Designing a minibinder against the ATP synthase epsilon chain

The target is the ATP synthase epsilon chain from Acidobacteriota.

Target sequence: MPERIHLEVVTPERKVFEADVERVEVPGLDGELGILPGHTELVSLLKPAGLLTYHIGNDTGEMAISDGFVEVSADRVTVLANKATRPEDIDLPRALRTKEQAEQQMQRALADPDADIGRAAVELERASFEVQIAERSR

Starting binder sequence: DKRRKDIIREYLLKKIRRVFRTLRRRFGLSPSEEKEFLRRVRDALEESGDDDDDPKALWDAFSAFLKSVLERVQ

The two are predicted to dock like this:
Amino acid sequence: MPERIHLEVVTPERKVFEADVERVEVPGLDGELGILPGHTELVSLLKPAGLLTYHIGNDTGEMAISDGFVEVSADRVTVLANKATRPEDIDLPRALRTKEQAEQQMQRALADPDADIGRAAVELERASFEVQIAERSR
Amino acid sequence: DKRRKDIIREYLLKKIRRVFRTLRRRFGLSPSEEKEFLRRVRDALEESGDDDDDPKALWDAFSAFLKSVLERVQ
Repeated sequence: MPERIHLEVVTPERKVFEADVERVEVPGLDGELGILPGHTELVSLLKPAGLLTYHIGNDTGEMAISDGFVEVSADRVTVLANKATRPEDIDLPRALRTKEQAEQQMQRALADPDADIGRAAVELERASFEVQIAERSR
Repeated sequence: DKRRKDIIREYLLKKIRRVFRTLRRRFGLSPSEEKEFLRRVRDALEESGDDDDDPKALWDAFSAFLKSVLERVQ
């Protein structure tokens, strides 16, 4: 069995990250997916917001992933995401403003019987997650 | 800019083809479902209007199609 699997993280704007890793963990809709070299093939949706973690030796890396998919083949893992940001690169003041806006939108949606509460809740979840991850990495 | 977008678009197409191969083998993707994807891509590019080669438009079309397929087979 190979000791490493090739990980690529891609958004519509760029290839964000590429490396041979020993393990990658992705935030699958049904729970965390741990992918090792030789993993069976799959394609799966990821959570609207979640943390990708990869391991190379004793080192680990993390990325906040939004609206993504994972494709696994025998020697390669590709994460396709609308957004992928390292925790240290998250602009915390901006993330806090976005969360505040999402909270206000949720309050308006709760007060309006015609509002799409589901969409407001997802947007609040994304914003809350981004703040959580940025604060954790300080 | 345009050259960078072309490179990313071709890279996404390469990954999309790989995903289709896995979908055919593991989820039984049919020729009609593949035709539907191509239709969705065409419609998304026509709606964008400004940049037929925009990787974001391709991503949005692919993402919507993949979600619909995975929801069907779940």

Every structure and binding effect described here is computed rather than measured.

We begin with three edits to the binder: Lys15Asn, Arg18Leu and Lys56Leu. In its first helix, Lys15 forms a salt bridge with the target's Glu8, and Arg18 lies against Glu71 and Arg76. In its third helix, Lys56 hydrogen bonds to the target's Asn82. The variant is predicted to bind worse, so the starting design remains the parent. The model cannot place it reliably, leaving us unable to blame any one edit.

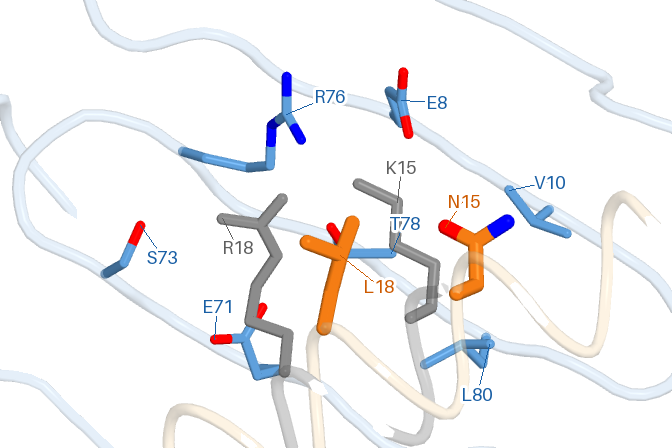
Lys15Asn and Arg18Leu near the target's Glu8, Glu71 and Arg76, with old side chains in gray, new ones in orange and target residues in blue. Dashes in these pictures mark polar contacts in a single prediction; the text follows the consensus of the predictions, so the two can differ.

Next come Leu12Arg, Arg18Gly and Leu66Ala. The binder's Leu12 grazes the target's Val10 and Leu80, Arg18 meets Glu71 and Arg76, and Leu66 rests against Val43 and Phe69. This variant ranks far worse and is dropped. Its position on the target is uncertain, but a charge near hydrophobic residues, a helix-weakening glycine and lost nonpolar bulk could all contribute.

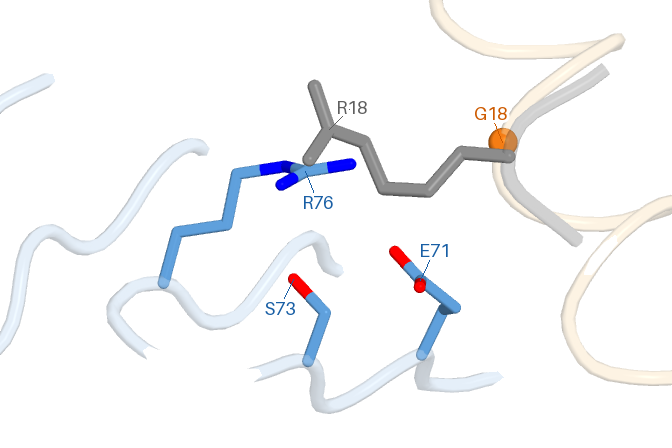
Arg18Gly beside the target's Glu71, Ser73 and Arg76.

Now take Arg25Tyr, Lys56Leu and Lys67Glu. The binder's Arg25 pairs with the target's Glu41, Lys56 touches Pro12 and Asn82, and Lys67 lies along Leu45 and Phe69. Predicted binding is far worse, and we keep the parent. Again there is no trustworthy pose, though stripping positive charge may be costly against a surface with several glutamates.

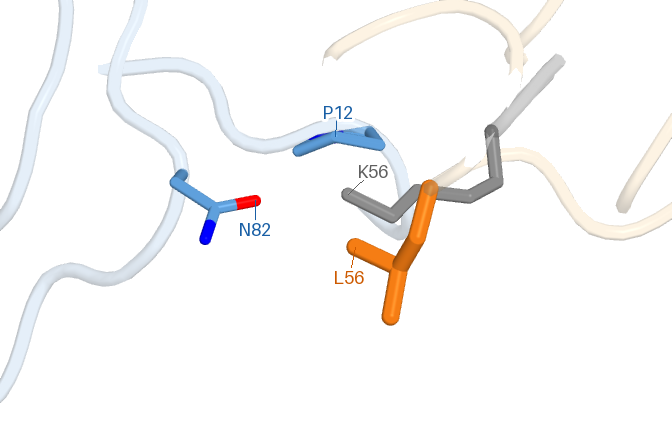
Lys56Leu beside the target's Pro12 and Asn82.

Ile8Met changes a first-helix residue that sits against the target's Glu13 and Arg14. The variant ranks better and becomes the parent. Methionine touches the same residues, so the contacts alone don't explain the gain. Perhaps its flexible chain fits their nonpolar stems more comfortably.

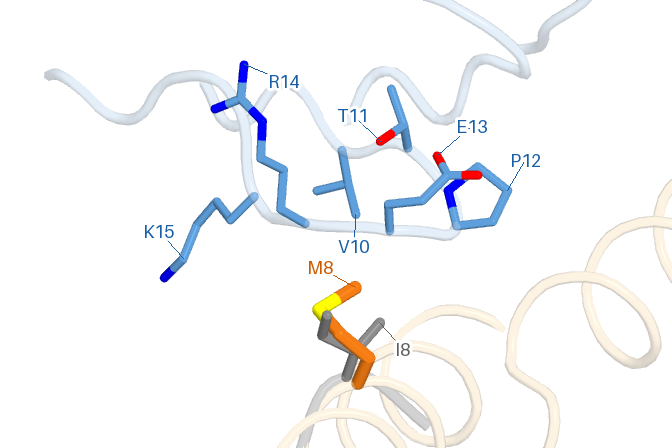
Ile8Met beside the target's stretch from Val10 to Lys15.

Phe27Tyr adds a hydroxyl to a binder ring that only brushes the target's Val43. This variant is predicted to bind better, and we carry it forward. The tyrosine lies against the target's Leu42 and hydrogen bonds to the backbone of Val43, probably giving the ring an anchor that phenylalanine cannot provide.

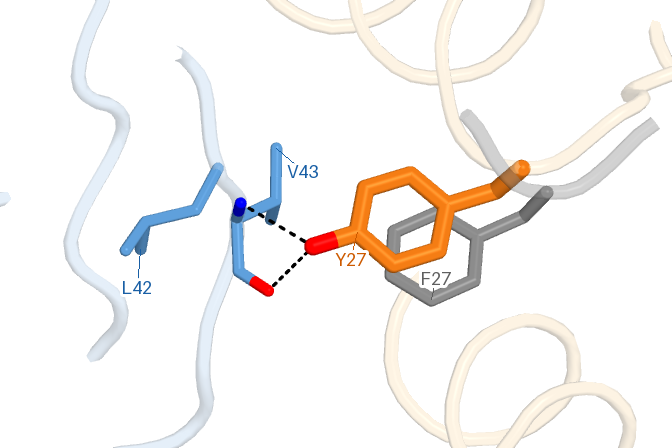
Phe27Tyr beside the target's Leu42 and Val43.

What about Arg18Leu alone? In this parent, the binder's Arg18 hydrogen bonds to the target's Ser73 and presses against the like-charged Arg76. The ranking is about the same, so arginine stays. Leucine makes only a glancing contact with the target's Glu71, and relief from repulsion may offset the lost hydrogen bond.

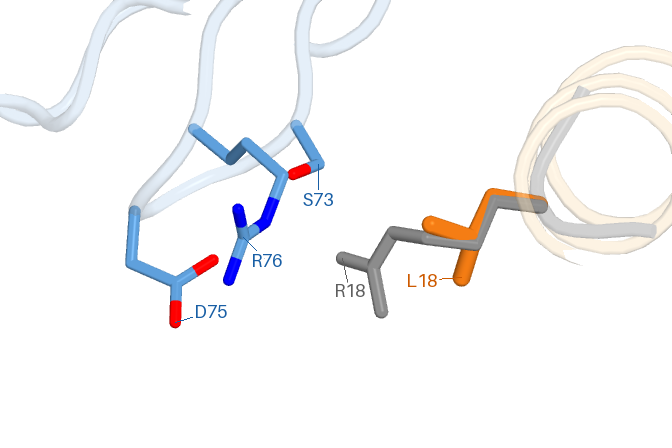
Arg18Leu beside the target's Ser73, Asp75 and Arg76.

Leu12Val shortens a binder side chain that lightly touches the target's Val10, Pro12 and Leu80. It ranks worse and is set aside. Valine makes no lasting contact, and the binder's Lys56 and Trp59 lose touch with the target's Asn82. Leucine's reach may matter, as may its greater preference for a helix.

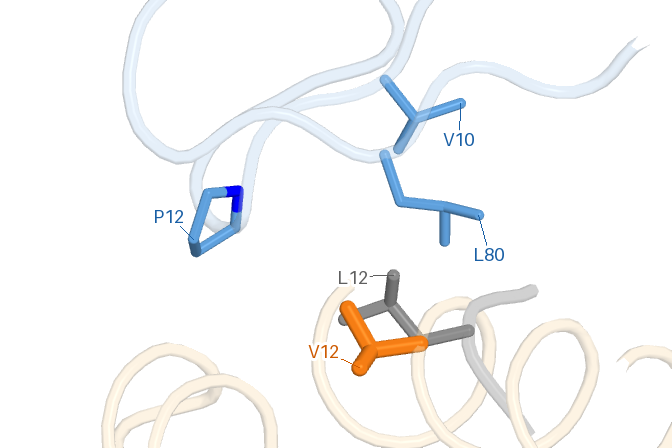
Leu12Val beside the target's Val10, Pro12 and Leu80.

We then pair Leu12Ile, at that same lightly touching position, with Tyr27Phe, at the binder residue bonded to the target's Val43 backbone. The pair is predicted to bind worse, leaving the parent in place. Isoleucine just reaches the target's Pro12, and phenylalanine gives up the hydrogen bond. Undoing the earlier gain could be explanation enough, so we cannot judge isoleucine separately.

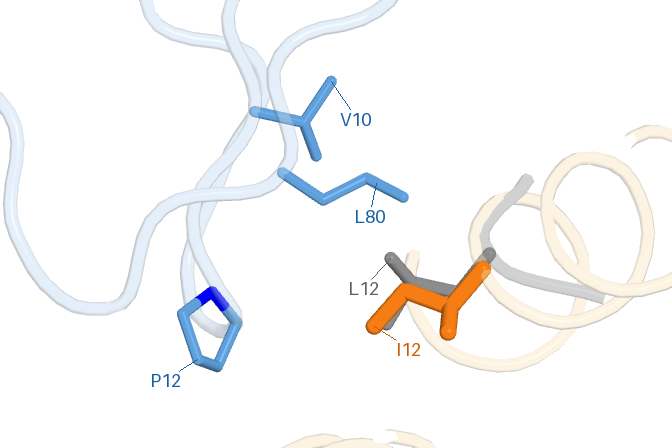
Leu12Ile beside the target's Val10, Pro12 and Leu80.

The next variant combines Lys15Ile, Arg18Thr and Ser63Ala. The binder's Lys15 pairs with the target's Glu8, Arg18 bonds to Ser73, and both sit near the positive Arg76. Ser63, in the third helix, touches the target's Phe69. This combination ranks better and is our new parent. Ile15 settles against the target's Val10, Thr78 and Leu80, Thr18 skims Glu71 and Ser73, and Ala63 stays on Phe69. More nonpolar cover over these strands and less repulsion plausibly help, though the credit is shared.

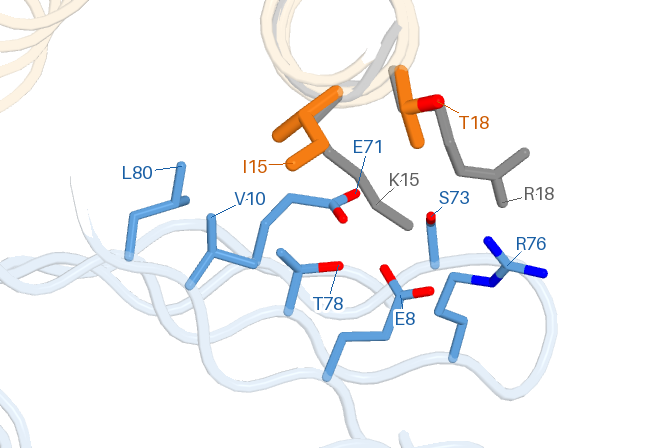
Lys15Ile and Arg18Thr near the target's Val10, Arg76, Thr78 and Leu80.

Thr22Ile replaces a binder residue that touches the target's Glu41, Leu42 and Val43 and hydrogen bonds to Glu71. Predicted binding hardly changes, and we keep threonine. Isoleucine meets the same neighbors without the hydrogen bond, perhaps making up for it with extra nonpolar surface.

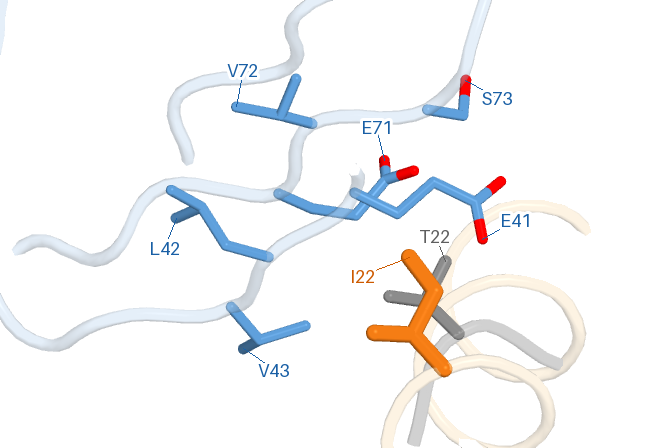
Thr22Ile beside the target's Glu41, Leu42, Val43 and Glu71.

Arg26Ala trims a binder side chain that hydrogen bonds to Thr40, in a target loop. The variant ranks level with the parent and is not adopted. Alanine only grazes the target's Glu41, which suggests that the hydrogen bond contributes little.

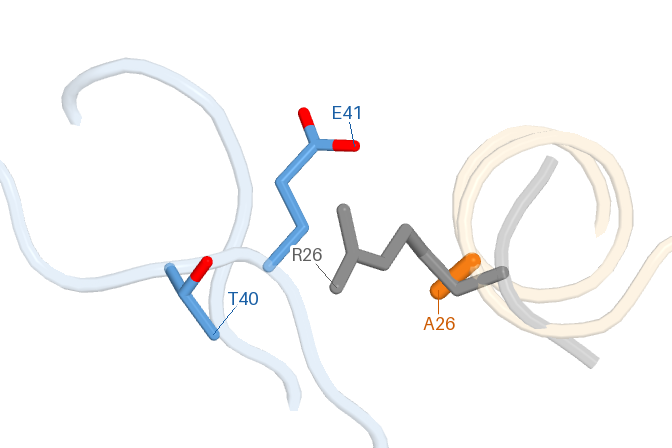
Arg26Ala beside the target's Thr40 and Glu41.

Leu12Val returns, this time with Lys67Arg. The binder's Leu12 now just brushes the target's Val10, while Lys67 rests against Leu45. The result ranks worse, and the parent stands. Valine again loses contact, and arginine meets Leu45 only faintly. Given its earlier showing, valine may account for the drop.

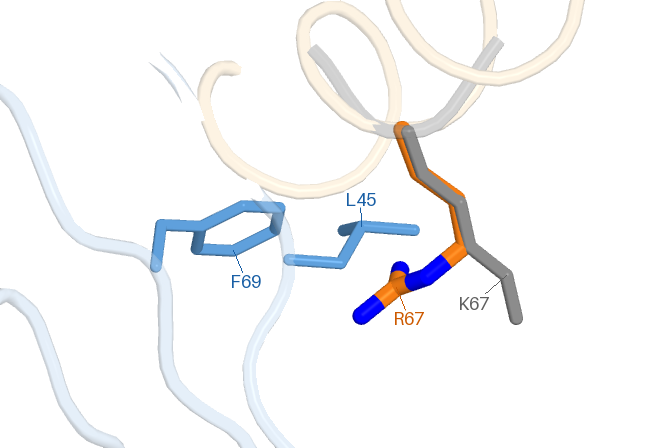
Lys67Arg beside the target's Leu45 and Phe69.

Tyr11Leu alters a first-helix residue that hydrogen bonds to the target's Glu8 and lies across Val10 and Lys15. We see essentially no change in predicted binding, so tyrosine remains. Leucine keeps the contacts with Val10 and Lys15, which seem to matter more than the bond to Glu8.

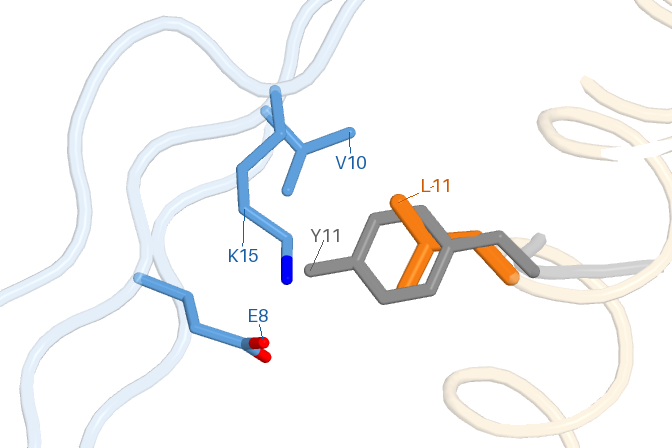
Tyr11Leu beside the target's Glu8, Val10 and Lys15.

Consider Thr18Arg, Trp59Phe and Leu70Met together. The binder's Thr18 skims the target's Glu71 and Ser73. Trp59 covers Val10 through Pro12, Leu80 and Ala81, with a hydrogen bond to Asn82, and Leu70 spans Val43 through Leu45 and Phe69. The variant is predicted to bind better and takes over as parent. Arg18, though still near the target's Arg76, now forms a salt bridge with Glu8 and a hydrogen bond with Thr78. Phe59 sits among Pro12, Gly68 and Leu80 through Asn82, and Met70 retains Val43 and Leu45. Arginine may benefit from the acidic partner that the binder's Lys15 once held, but no edit is isolated here.

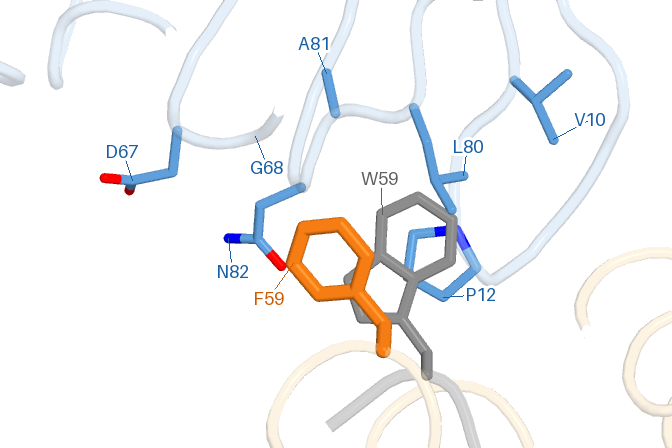
Trp59Phe beside the target's Pro12, Gly68, Leu80 and Asn82.

Lys5Ala and Val19Ala both fall in the binder's first helix. Lys5 has no persistent contact, while Val19 touches the target's Val43, Phe69 and Glu71. This pair ranks better, and both edits are kept. Ala5 stays clear of the target, and Ala19 retains only Glu71. Elsewhere in the binder, Leu12 gains contact with the target's Pro12, Ile15 reaches Phe69 and Arg18 adds a salt bridge to Glu71, although Tyr27 loses its contacts. The smaller residue at 19 may let the helix settle differently, and either alanine could stabilize it.

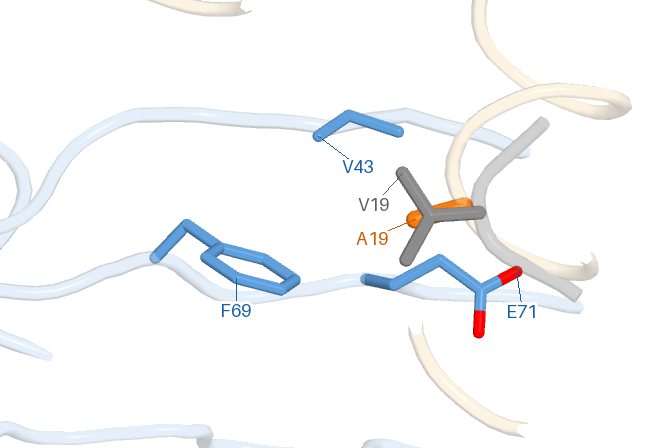
Val19Ala beside the target's Val43, Phe69 and Glu71.

We turn to Arg18Gln, Arg26Gln and Leu66Tyr. The binder's Arg18 bridges the target's Glu8 and Glu71, Arg26 bonds to the Glu41 backbone, and Leu66 nestles against Val43, Leu45 and Phe69. This variant is predicted to bind far worse and is discarded. Gln18 loses the salt bridges, Gln26 bonds to the target's Val43 backbone instead, and Tyr66 trades Phe69 for Ser44. Since position 26 tolerated alanine earlier, the lost charge pairs and the bulky tyrosine are the likelier causes.

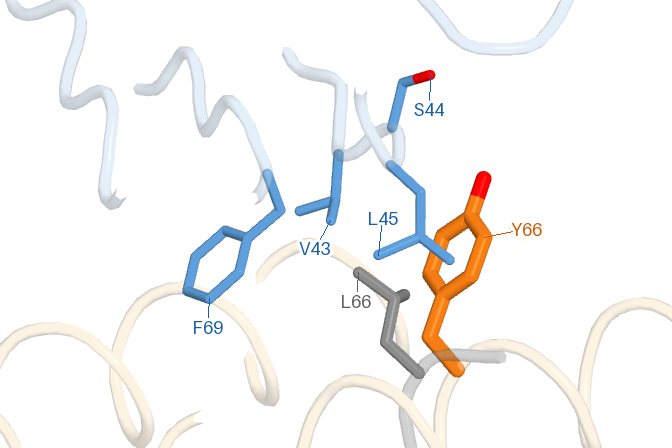
Leu66Tyr beside the target's Val43, Ser44, Leu45 and Phe69.

Lys56Gln removes the charge from a binder residue that touches the target's Pro12 and hydrogen bonds to Asn82. The ranking holds steady, and lysine is retained. Glutamine makes both contacts, so the charge appears dispensable here.

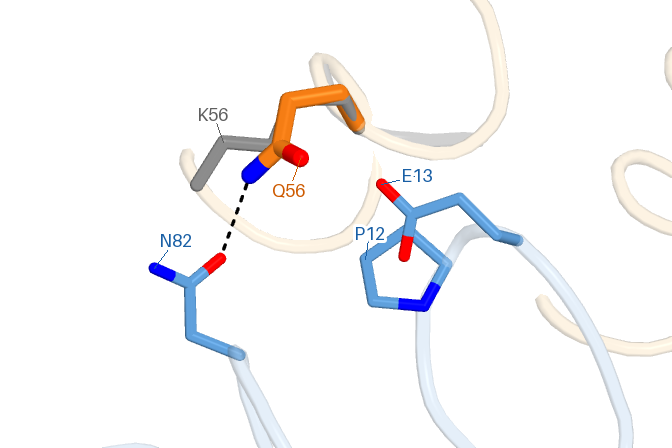
Lys56Gln beside the target's Pro12, Glu13 and Asn82.

The best design is therefore the parent we still hold, which ranks far better than the start and has a confidently predicted interface. It carries Lys5Ala, Ile8Met, Lys15Ile, Val19Ala, Phe27Tyr, Trp59Phe, Ser63Ala and Leu70Met, with arginine restored at position 18.

Final binder sequence: DKRRADIMREYLLKIIRRAFRTLRRRYGLSPSEEKEFLRRVRDALEESGDDDDDPKALFDAFAAFLKSVMERVQ

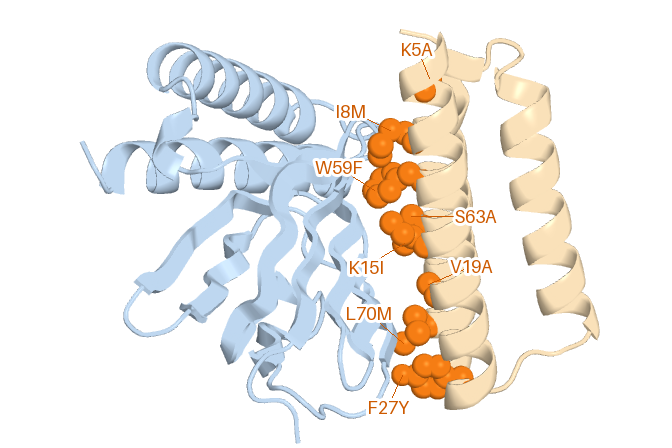
The whole final complex, with the target in pale blue, the binder in pale orange and side chains that differ from the start as orange spheres.

So what does this target want? The predictions favor nonpolar cover over its strand residues Val10, Val43, Leu45, Phe69 and Leu80, supplied by the binder's Leu12, Ile15, Leu23, Phe59, Phe62 and Leu66. They favor methionine at binder position 8, against the target's Glu13 and Arg14, and accommodate a small residue at 19. Around that core, the binder's Arg18 pairs with the target's Glu8 and Glu71, and Arg25 with Glu41. Several of these choices were tested only in combination or never varied, and Tyr27 helped when introduced but loses its contacts in the final model.

Binder positions 11, 22, 26 and 56 look more forgiving, each accepting a single substitution with little predicted effect. The clearest thing to avoid is valine at 12. The predictions also caution, less directly, against combinations that strip away the binder's arginines or replace Leu66 with something much smaller or bulkier.